# Fitting a minibinder to a glycoside hydrolase

This site posed a problem of mixed chemistry. Aromatic and aliphatic patches lay beside arginines and exposed backbone, so a binder had to cover greasy surface without stranding polar groups. The target was a glycoside hydrolase family 19 protein from an unclassified Phenylobacterium, possibly a single domain of it.

Target: MTTTDAASVAITAERLLFVEPRLSREAAAPHAAALEAARPLGDLTTPARVRHFIAQAAHETQGFTRLRENMRYRDPATLDKLFKKVRDLAHARQLIAAGPEAIANCVYADRYGNGGPETGDGHDFRGGGYLHITFRDNYRAVGRATGMDLEGSPQLLENPTTAAQAAARFWKWKKINAAADRDDVRAVTALINPALVGLDDRRAYLGRARLVWP

Starting 74-residue minibinder: DEEEEKNFYFLNVQQEAKIARLMKGVEEDDEEALEELIEVMGNIPNPEYFFKQLGYSPEQVELFKRKKREYLAR

Structure prediction before any mutation:
């Protein structure tokens, strides 16, 4: 019995569990529902487009475990090494003691439309949603493209429904489907993560996704 | 031709950290770091703005641009 075109591209909890086996059905269900409802907004009309979209989303959300960046650091040396905005180990200790919000406000300050640490912008506009939108200017741009006030209400990207809409519309707006149609995961990745961080992980997710969206 | 479309790309701390390692490698004459930084910066629509946003000095940016030109001429 041949499935319909709708069945061949559907994003379901079972398919997400195959892509990320450590996910529970309970955790997968809201993501599957949100991503499937948003799927048409990205012109995700073929199995190839869907599997590339899901592979990227799986990587960016650490297997659908979170929709906002985790700025929790425990080791002052690690924090100091990672960020130019962290002056020294003493500063790193102060930030860790102050917590993840203070860390975000420090390390994301004063670029891409974010104000200084005192504004709270680093925390408010940290990585969010299924494709990890970061910085005030990008929240504003995606918000304009999606018809949502993401700059005024960045916490909307903590909601799977809203985050899926934003990710699907961004995918279409950046014309990522052209690279997905060529099955070019490196090119798809470059449009989301120019530094190609985690390319091997995205390829692994894509391999699993190919088995359920062939 | 919207200005925001030109600047519309995702960055996070992992990307910034990787670029910092590559730039340090370029400063230390590491050819593999140079090759990788050339690719990464080629993925960025406005690399001059990007370097400025990350706080790289004009001297660091010019060093990369010079080494890129020399590499591509070979």
């Amino acid at each position: 019995m041949t499935t319909t075109d709708a069945a061949s591209v559907a994003i379901t909890a079972e398919r997400l569990l195959f892509v990320e086996p450590r996910l529970s059905r309970e955790a997968a269900a809201p993501h599957a529902a949100a991503l499937e409802a948003a799927r048409p907004l990205g012109d995700l009309t073929t199995p190839a487009r869907v599997r590339h979209f899901i592979a990227q989303a799986a990587h960016e959300t650490q297997g659908f475990t979170r929709l906002r960046e985790n700025m929790r650091y425990r080791d002052p040396a690690t924090l100091d090494k990672l960020f130019k905005k962290v002056r020294d180990l003493a500063h790193a200790r102060q930030l860790i003691a102050a917590g993840p919000e203070a860390i975000a406000n420090c390390v994301y300050a004063d670029r891409y439309g974010n104000g200084g640490p005192e504004t709270g912008d680093g925390h408010d506009f940290r990585g969010g949603g299924y494709l990890h939108i970061t910085f005030r200017d990008n929240y504003r741009a995606v918000g304009r493209a999606t018809g949502m006030d993401l700059e005024g209400s960045p916490q909307l990207l903590e909601n799977p429904t809203t985050a899926a809409q934003a990710a699907a519309r961004f995918w279409k707006w950046k014309k990522i489907n052209a690279a997905a149609d060529r099955d070019d995961v490196r090119a798809v990745t470059a449009l989301i993560n120019p530094a190609l961080v985690g390319l091997d992980d995205r390829r692994a997710y894509l391999g699993r996704a190919r088995l359920v969206w062939p | 031709d919207e200005e925001e479309e030109k600047n519309f790309y995702f960055l996070n701390v992992q990307q910034e950290a990787k670029i910092a390692r590559l730039m340090k490698g370029v400063e230390e004459d590491d050819e593999e770091a140079l090759e990788e930084l050339i690719e990464v910066m080629g993925n960025i629509p406005n690399p001059e703005y990007f370097f400025k946003q990350l706080g790289y000095s004009p001297e660091q940016v010019e060093l990369f641009k010079r080494k890129k030109r020399e590499y591509l001429a070979r």

All structures and binding outcomes here were computed, and none was checked by experiment. Each step made replacements in the current lead, the best binder so far. Because they came in pairs, neither replacement could take sole credit or blame.

## Step 1: E4Y and K18V

The E4Y/K18V mutant was predicted to bind less avidly than the starting design. In the binder's first helix, Y4 traded salt bridges to the target's R140 and R144 for contact with A141, W173 and K174. In the second helix, V18 lost lysine's hydrogen bond to the target's A195 backbone and hardly reached V197. The new aromatic contact apparently did not repay these losses.

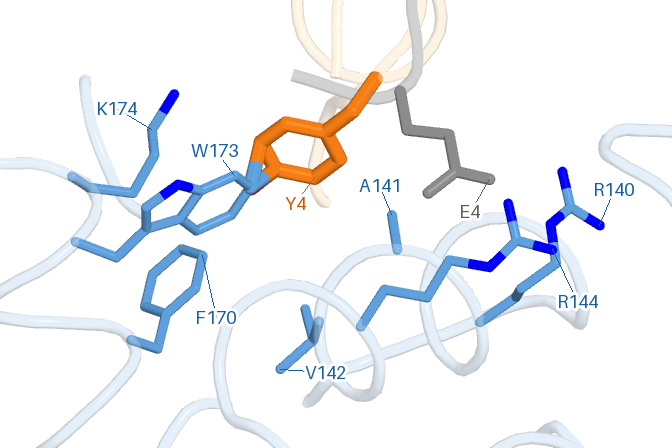
E4Y near the target's R140, R144 and W173, with the old side chain gray, the new one orange and target residues blue. Only one of the repeated predictions is pictured each time, with dashes for its possible hydrogen bonds; the text goes by what most predictions agree on, which may be fewer bonds.

## Step 2: E4Q and V40T

The binder bearing E4Q and V40T was expected to stick far worse than the current lead. It could not be placed reliably, so any explanation is tentative. Glutamine removed the charge facing the target's arginines, while threonine put a hydroxyl where the third helix had met the target's nonpolar A195.

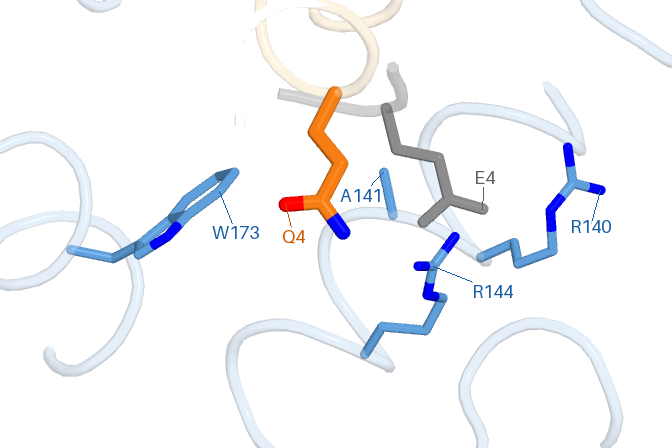
E4Q with the target's R140, A141, R144 and W173.

## Step 3: N12E and V40Y

After N12E and V40Y, the modelled hold was far looser. Loop residue N12 had rested against the target's H132. E12 instead bonded to the target's H59 and R202 but approached E60, a possible source of repulsion. Y40 still touched the target's A195, though the whole binder shifted.

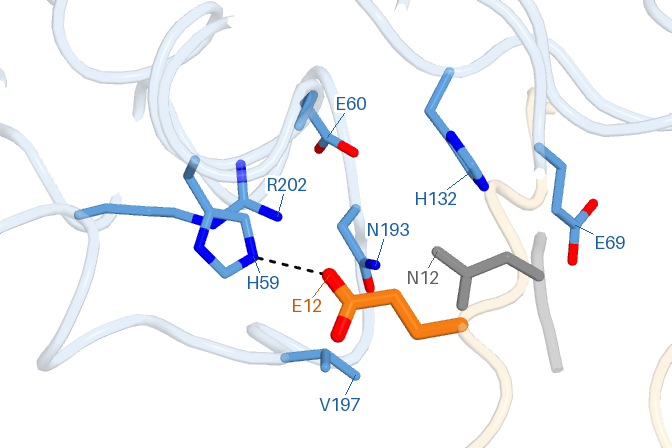
N12E with the target's H59, E60, H132 and R202.

## Step 4: E4L and Y9V

With E4L and Y9V, predicted binding went up, and this became the current lead. L4 gave up the salt bridges and lay against the target's R140, A141 and R144, plausibly using the arginines' hydrocarbon stems. In the loop, V9 kept its backbone hydrogen bond to the target's N138 and added contact with Y112 and P194.

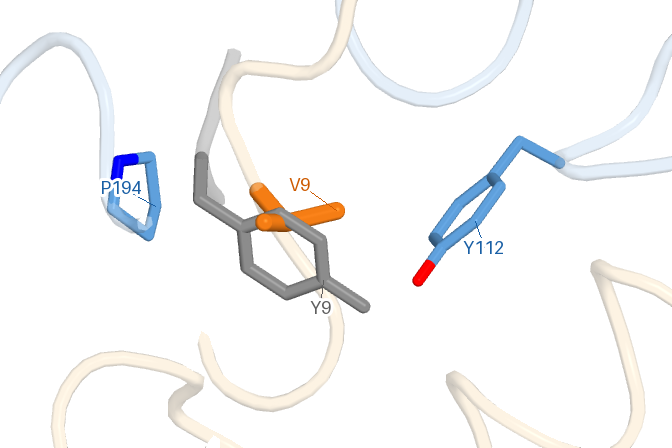
Y9V with the target's Y112 and P194.

## Step 5: V9A and F10Y

Against the current lead, the V9A/F10Y variant roughly tied on predicted affinity and was not kept. A9 had no persistent target contact. Its neighbor Y10 lost phenylalanine's contact with the target's F170 and I192 but hydrogen-bonded to the backbone of L131 and H132. Gains and losses may have cancelled.

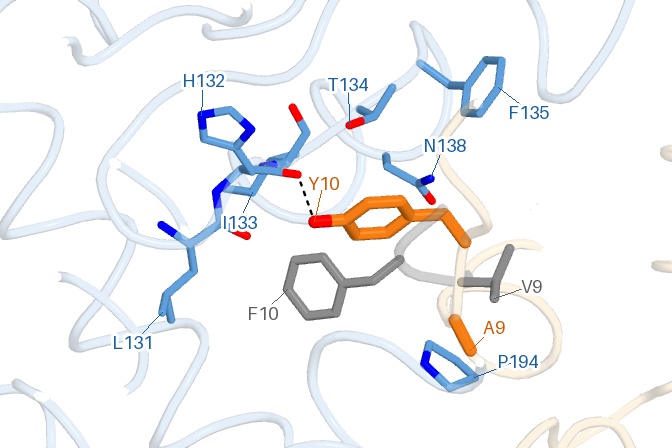
F10Y and V9A with the target's L131, H132, N138 and P194.

## Step 6: N12Y and N43I

The N12Y/N43I mutant was predicted to bind far less avidly, and its position on the target was uncertain. Tyrosine may have been too bulky beside the target's H132. In the third helix, isoleucine could not supply the side-chain hydrogen bond that N43 had made to the target's P194 backbone.

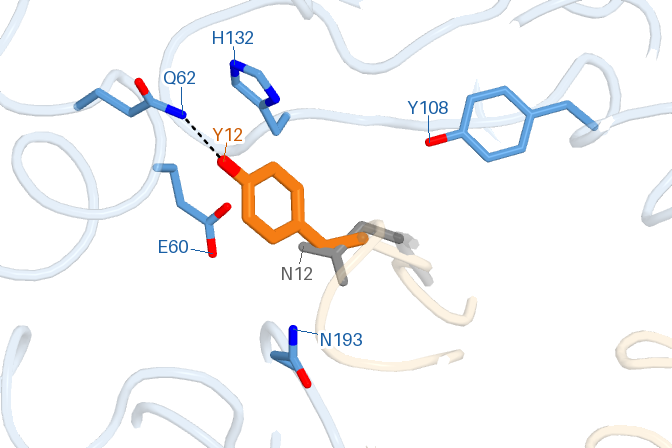
N12Y with the target's E60, H132 and N193.

## Step 7: E39I and F50R

The binder bearing E39I and F50R stuck less well in the prediction. In the third helix, I39 lost the salt bridge to the target's R186 and offered little in return. Position 50, in the fourth helix, only grazed the target's Y112 before and after. The binder's V9 also lost its links to the target's Y112 and N138.

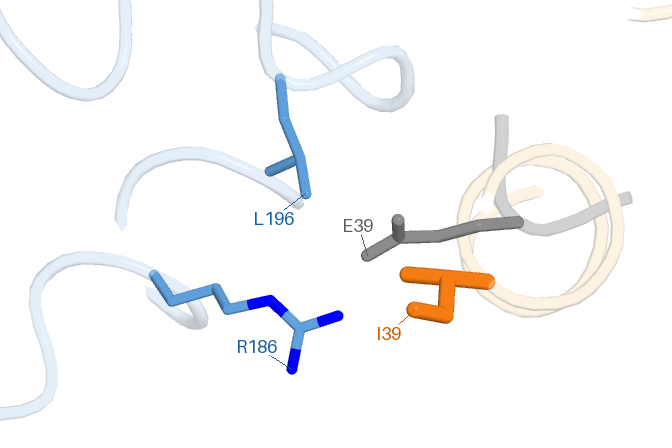
E39I with the target's R186 and L196.

## Step 8: V13Y and K18S

After V13Y and K18S, the computed grip was far looser. In the second helix, Y13 kept valine's contact with the target's F83 and extended to L82. S18, however, lost the hydrogen bond to the target's A195 and most contact with A195 and V197. As in step 1, a short side chain seemed unable to match lysine's reach.

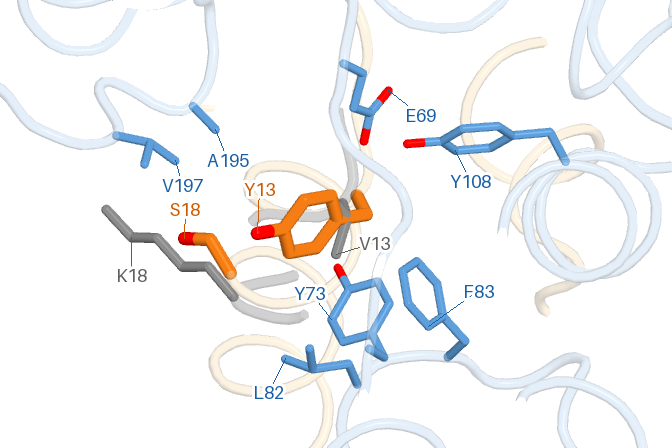
V13Y and K18S with the target's L82, F83, A195 and V197.

## Step 9: Q15S and F50R

With Q15S and F50R, predicted binding went down. In the second helix, Q15 had spanned the target's N193, A195 and V197 and bonded to the A195 backbone. S15 offered only a hydrogen bond to N193. R50 remained marginal, yet the binder's V9 lost the same contacts as in step 7, hinting at an indirect cost of F50R.

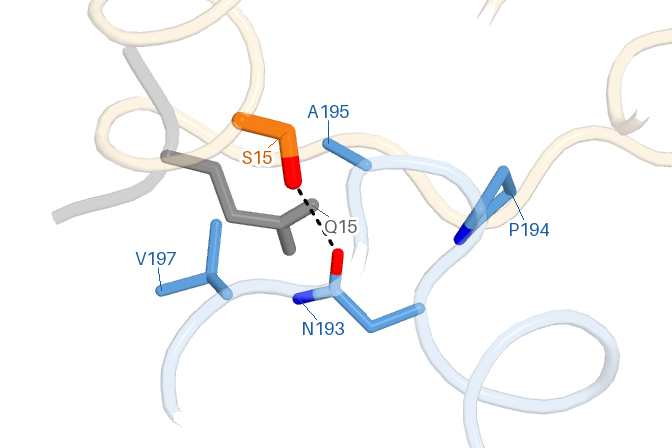
Q15S with the target's N193, A195 and V197.

## Step 10: E16Q and L54K

Against the current lead, the E16Q/L54K variant lost heavily on predicted affinity. In the second helix, Q16 gave up the salt bridge to the target's R111. In the fourth, K54 replaced a leucine that scarcely met the target and brought positive charge near that same arginine. Attraction had probably become repulsion.

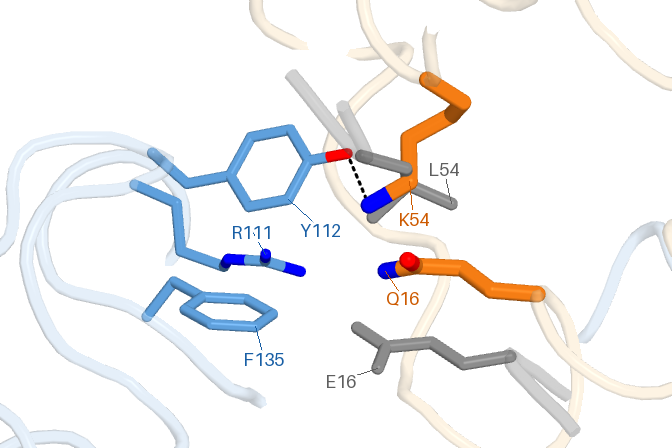
L54K and E16Q with the target's R111, Y112 and F135.

## Step 11: V9I and N43W

The V9I/N43W mutant was expected to bind far less avidly. I9 kept valine's contacts. W43 spread over the target's A187, A190, L191 and P194 but lost asparagine's hydrogen bond to the P194 backbone. Together with step 6, this suggested that the bond mattered more than extra hydrophobic coverage.

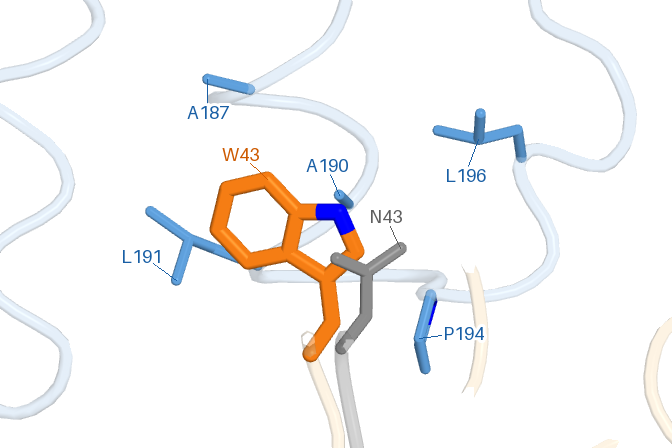
N43W with the target's A187, A190, L191 and P194.

## Step 12: F10I and L11I

The binder bearing F10I and L11I was predicted to stick better and became the current lead. F10 had touched the target's L131, H132, I133, F170 and I192. I10 touched less, chiefly F170, although later models also showed I133 and I192. I11 kept leucine's contacts with the target's Y112 and F135. These contacts did not explain the gain, but beta-branched residues may have suited the loop's shape.

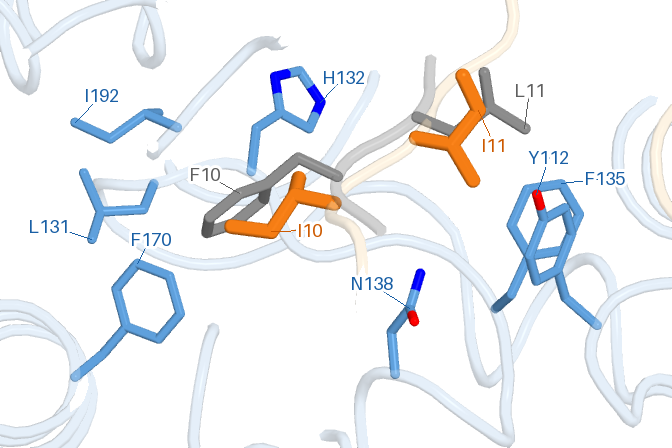
F10I and L11I with the target's Y112, F135, F170 and I192.

## Step 13: Q14V and V40S

After Q14V and V40S, the predicted hold was far looser, with no dependable binding geometry. Q14, in the second helix, had only brushed the target's V197. Serine, like threonine in step 2, put a hydroxyl in place of valine's nonpolar contact with the target's A195, a plausible shared cause.

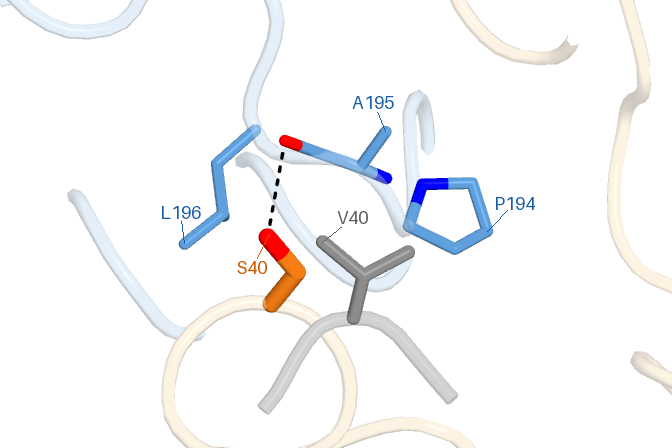
V40S with the target's P194, A195 and L196.

## Step 14: E16S and K18I

With E16S and K18I, computed binding fell sharply, and the model did not settle on a placement. Serine could not form a salt bridge to the target's R111, nor isoleucine a side-chain hydrogen bond to A195. Both losses had accompanied earlier setbacks and probably contributed here.

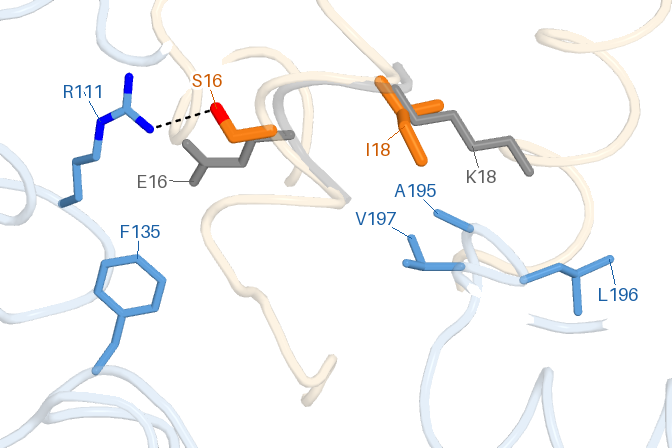
K18I and E16S with the target's R111, A195 and V197.

## Step 15: V13A and L54M

Against the current lead, the V13A/L54M variant won on predicted affinity and took its place. A13 still touched the target's F83 but no longer Y108. Where leucine had hardly reached the target's Y112, M54 nestled against both Y112 and F135. Flexible, uncharged methionine plausibly suited these rings, although the binder's I11 lost contact with Y112.

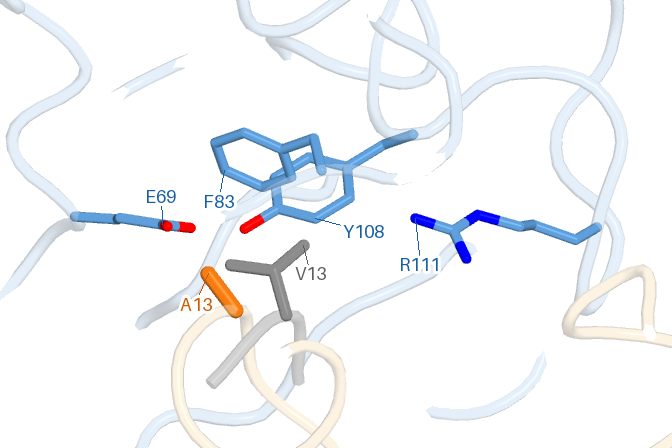
V13A with the target's F83 and Y108.

## Step 16: N12T and A17F

The N12T/A17F mutant was predicted to bind about as avidly as the current lead and was not kept. Compact T12 preserved the contact with the target's H132. In the second helix, F17 reached the target's K81 and L82, where alanine had only skimmed L82, without evident benefit.

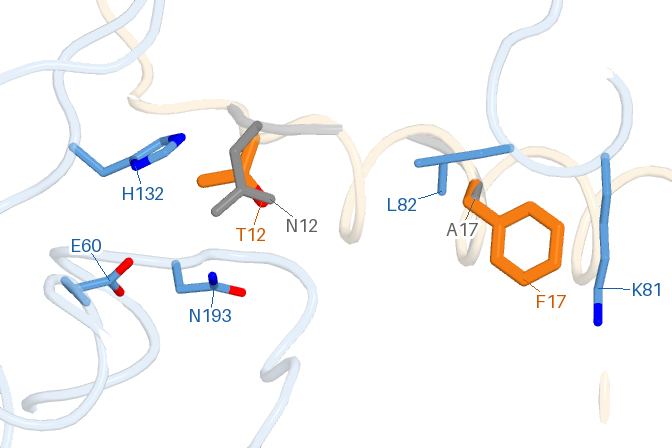
N12T and A17F with the target's K81, L82 and H132.

## Step 17: I10V and I44L

The binder bearing I10V and I44L was expected to stick less well. V10 kept the target's F170 and I192 but lost I133, perhaps underfilling that pocket. Loop residue L44 met the target's P194 as isoleucine had, while the binder's V9 lost contact with that proline.

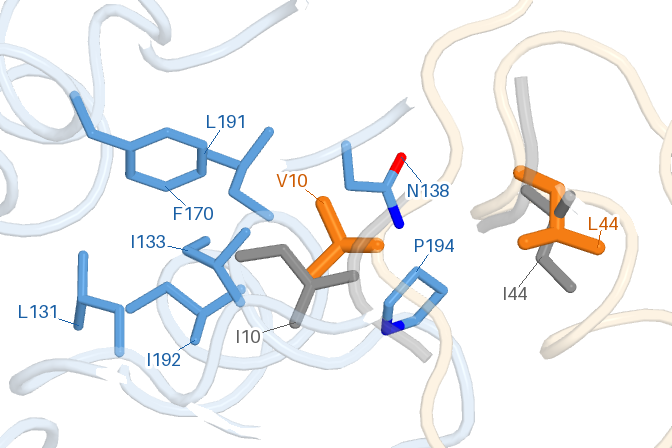
I10V and I44L with the target's I133, F170, I192 and P194.

## The final design and the target's preferences

The best design came from step 15 and carried E4L, Y9V, F10I, L11I, V13A and L54M. It was predicted to bind far better than the start, with a confidently modelled interface.

Final binder: DEELEKNFVIINAQQEAKIARLMKGVEEDDEEALEELIEVMGNIPNPEYFFKQMGYSPEQVELFKRKKREYLAR

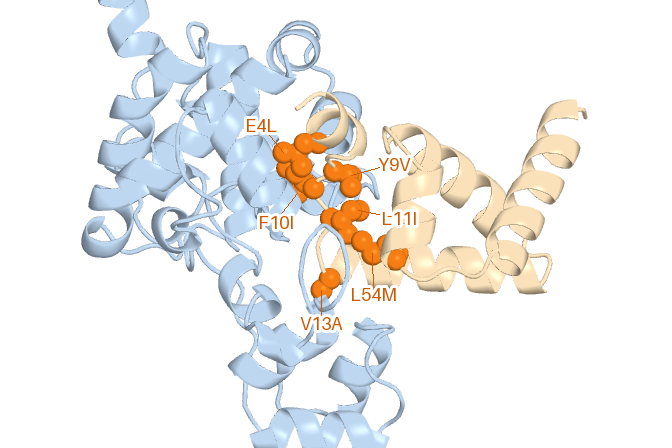
The final complex, with the target pale blue, the binder pale orange and side chains that differ from the start as orange spheres.

The predictions favored a largely nonpolar binder loop: F8 against the target's F170 and W173, V9 against Y112 and P194, and I10 against I133, F170 and I192. Around it, they favored binder L4 along the target's R140 and R144, a compact polar residue at 12, a small one at 13, valine at 40 beside the target's A195, and methionine at 54 against Y112 and F135.

They also favored keeping the polar anchors. Binder E16 and E39 paired with the target's R111 and R186, while binder Q15, K18 and N43 bonded to the target's backbone at A195 and P194.

Although paired replacements left individual blame uncertain, the predictions argued against removing those anchors, placing positive charge at binder positions 50 or 54, putting glutamate or tyrosine at 12, or making 40 polar or bulky.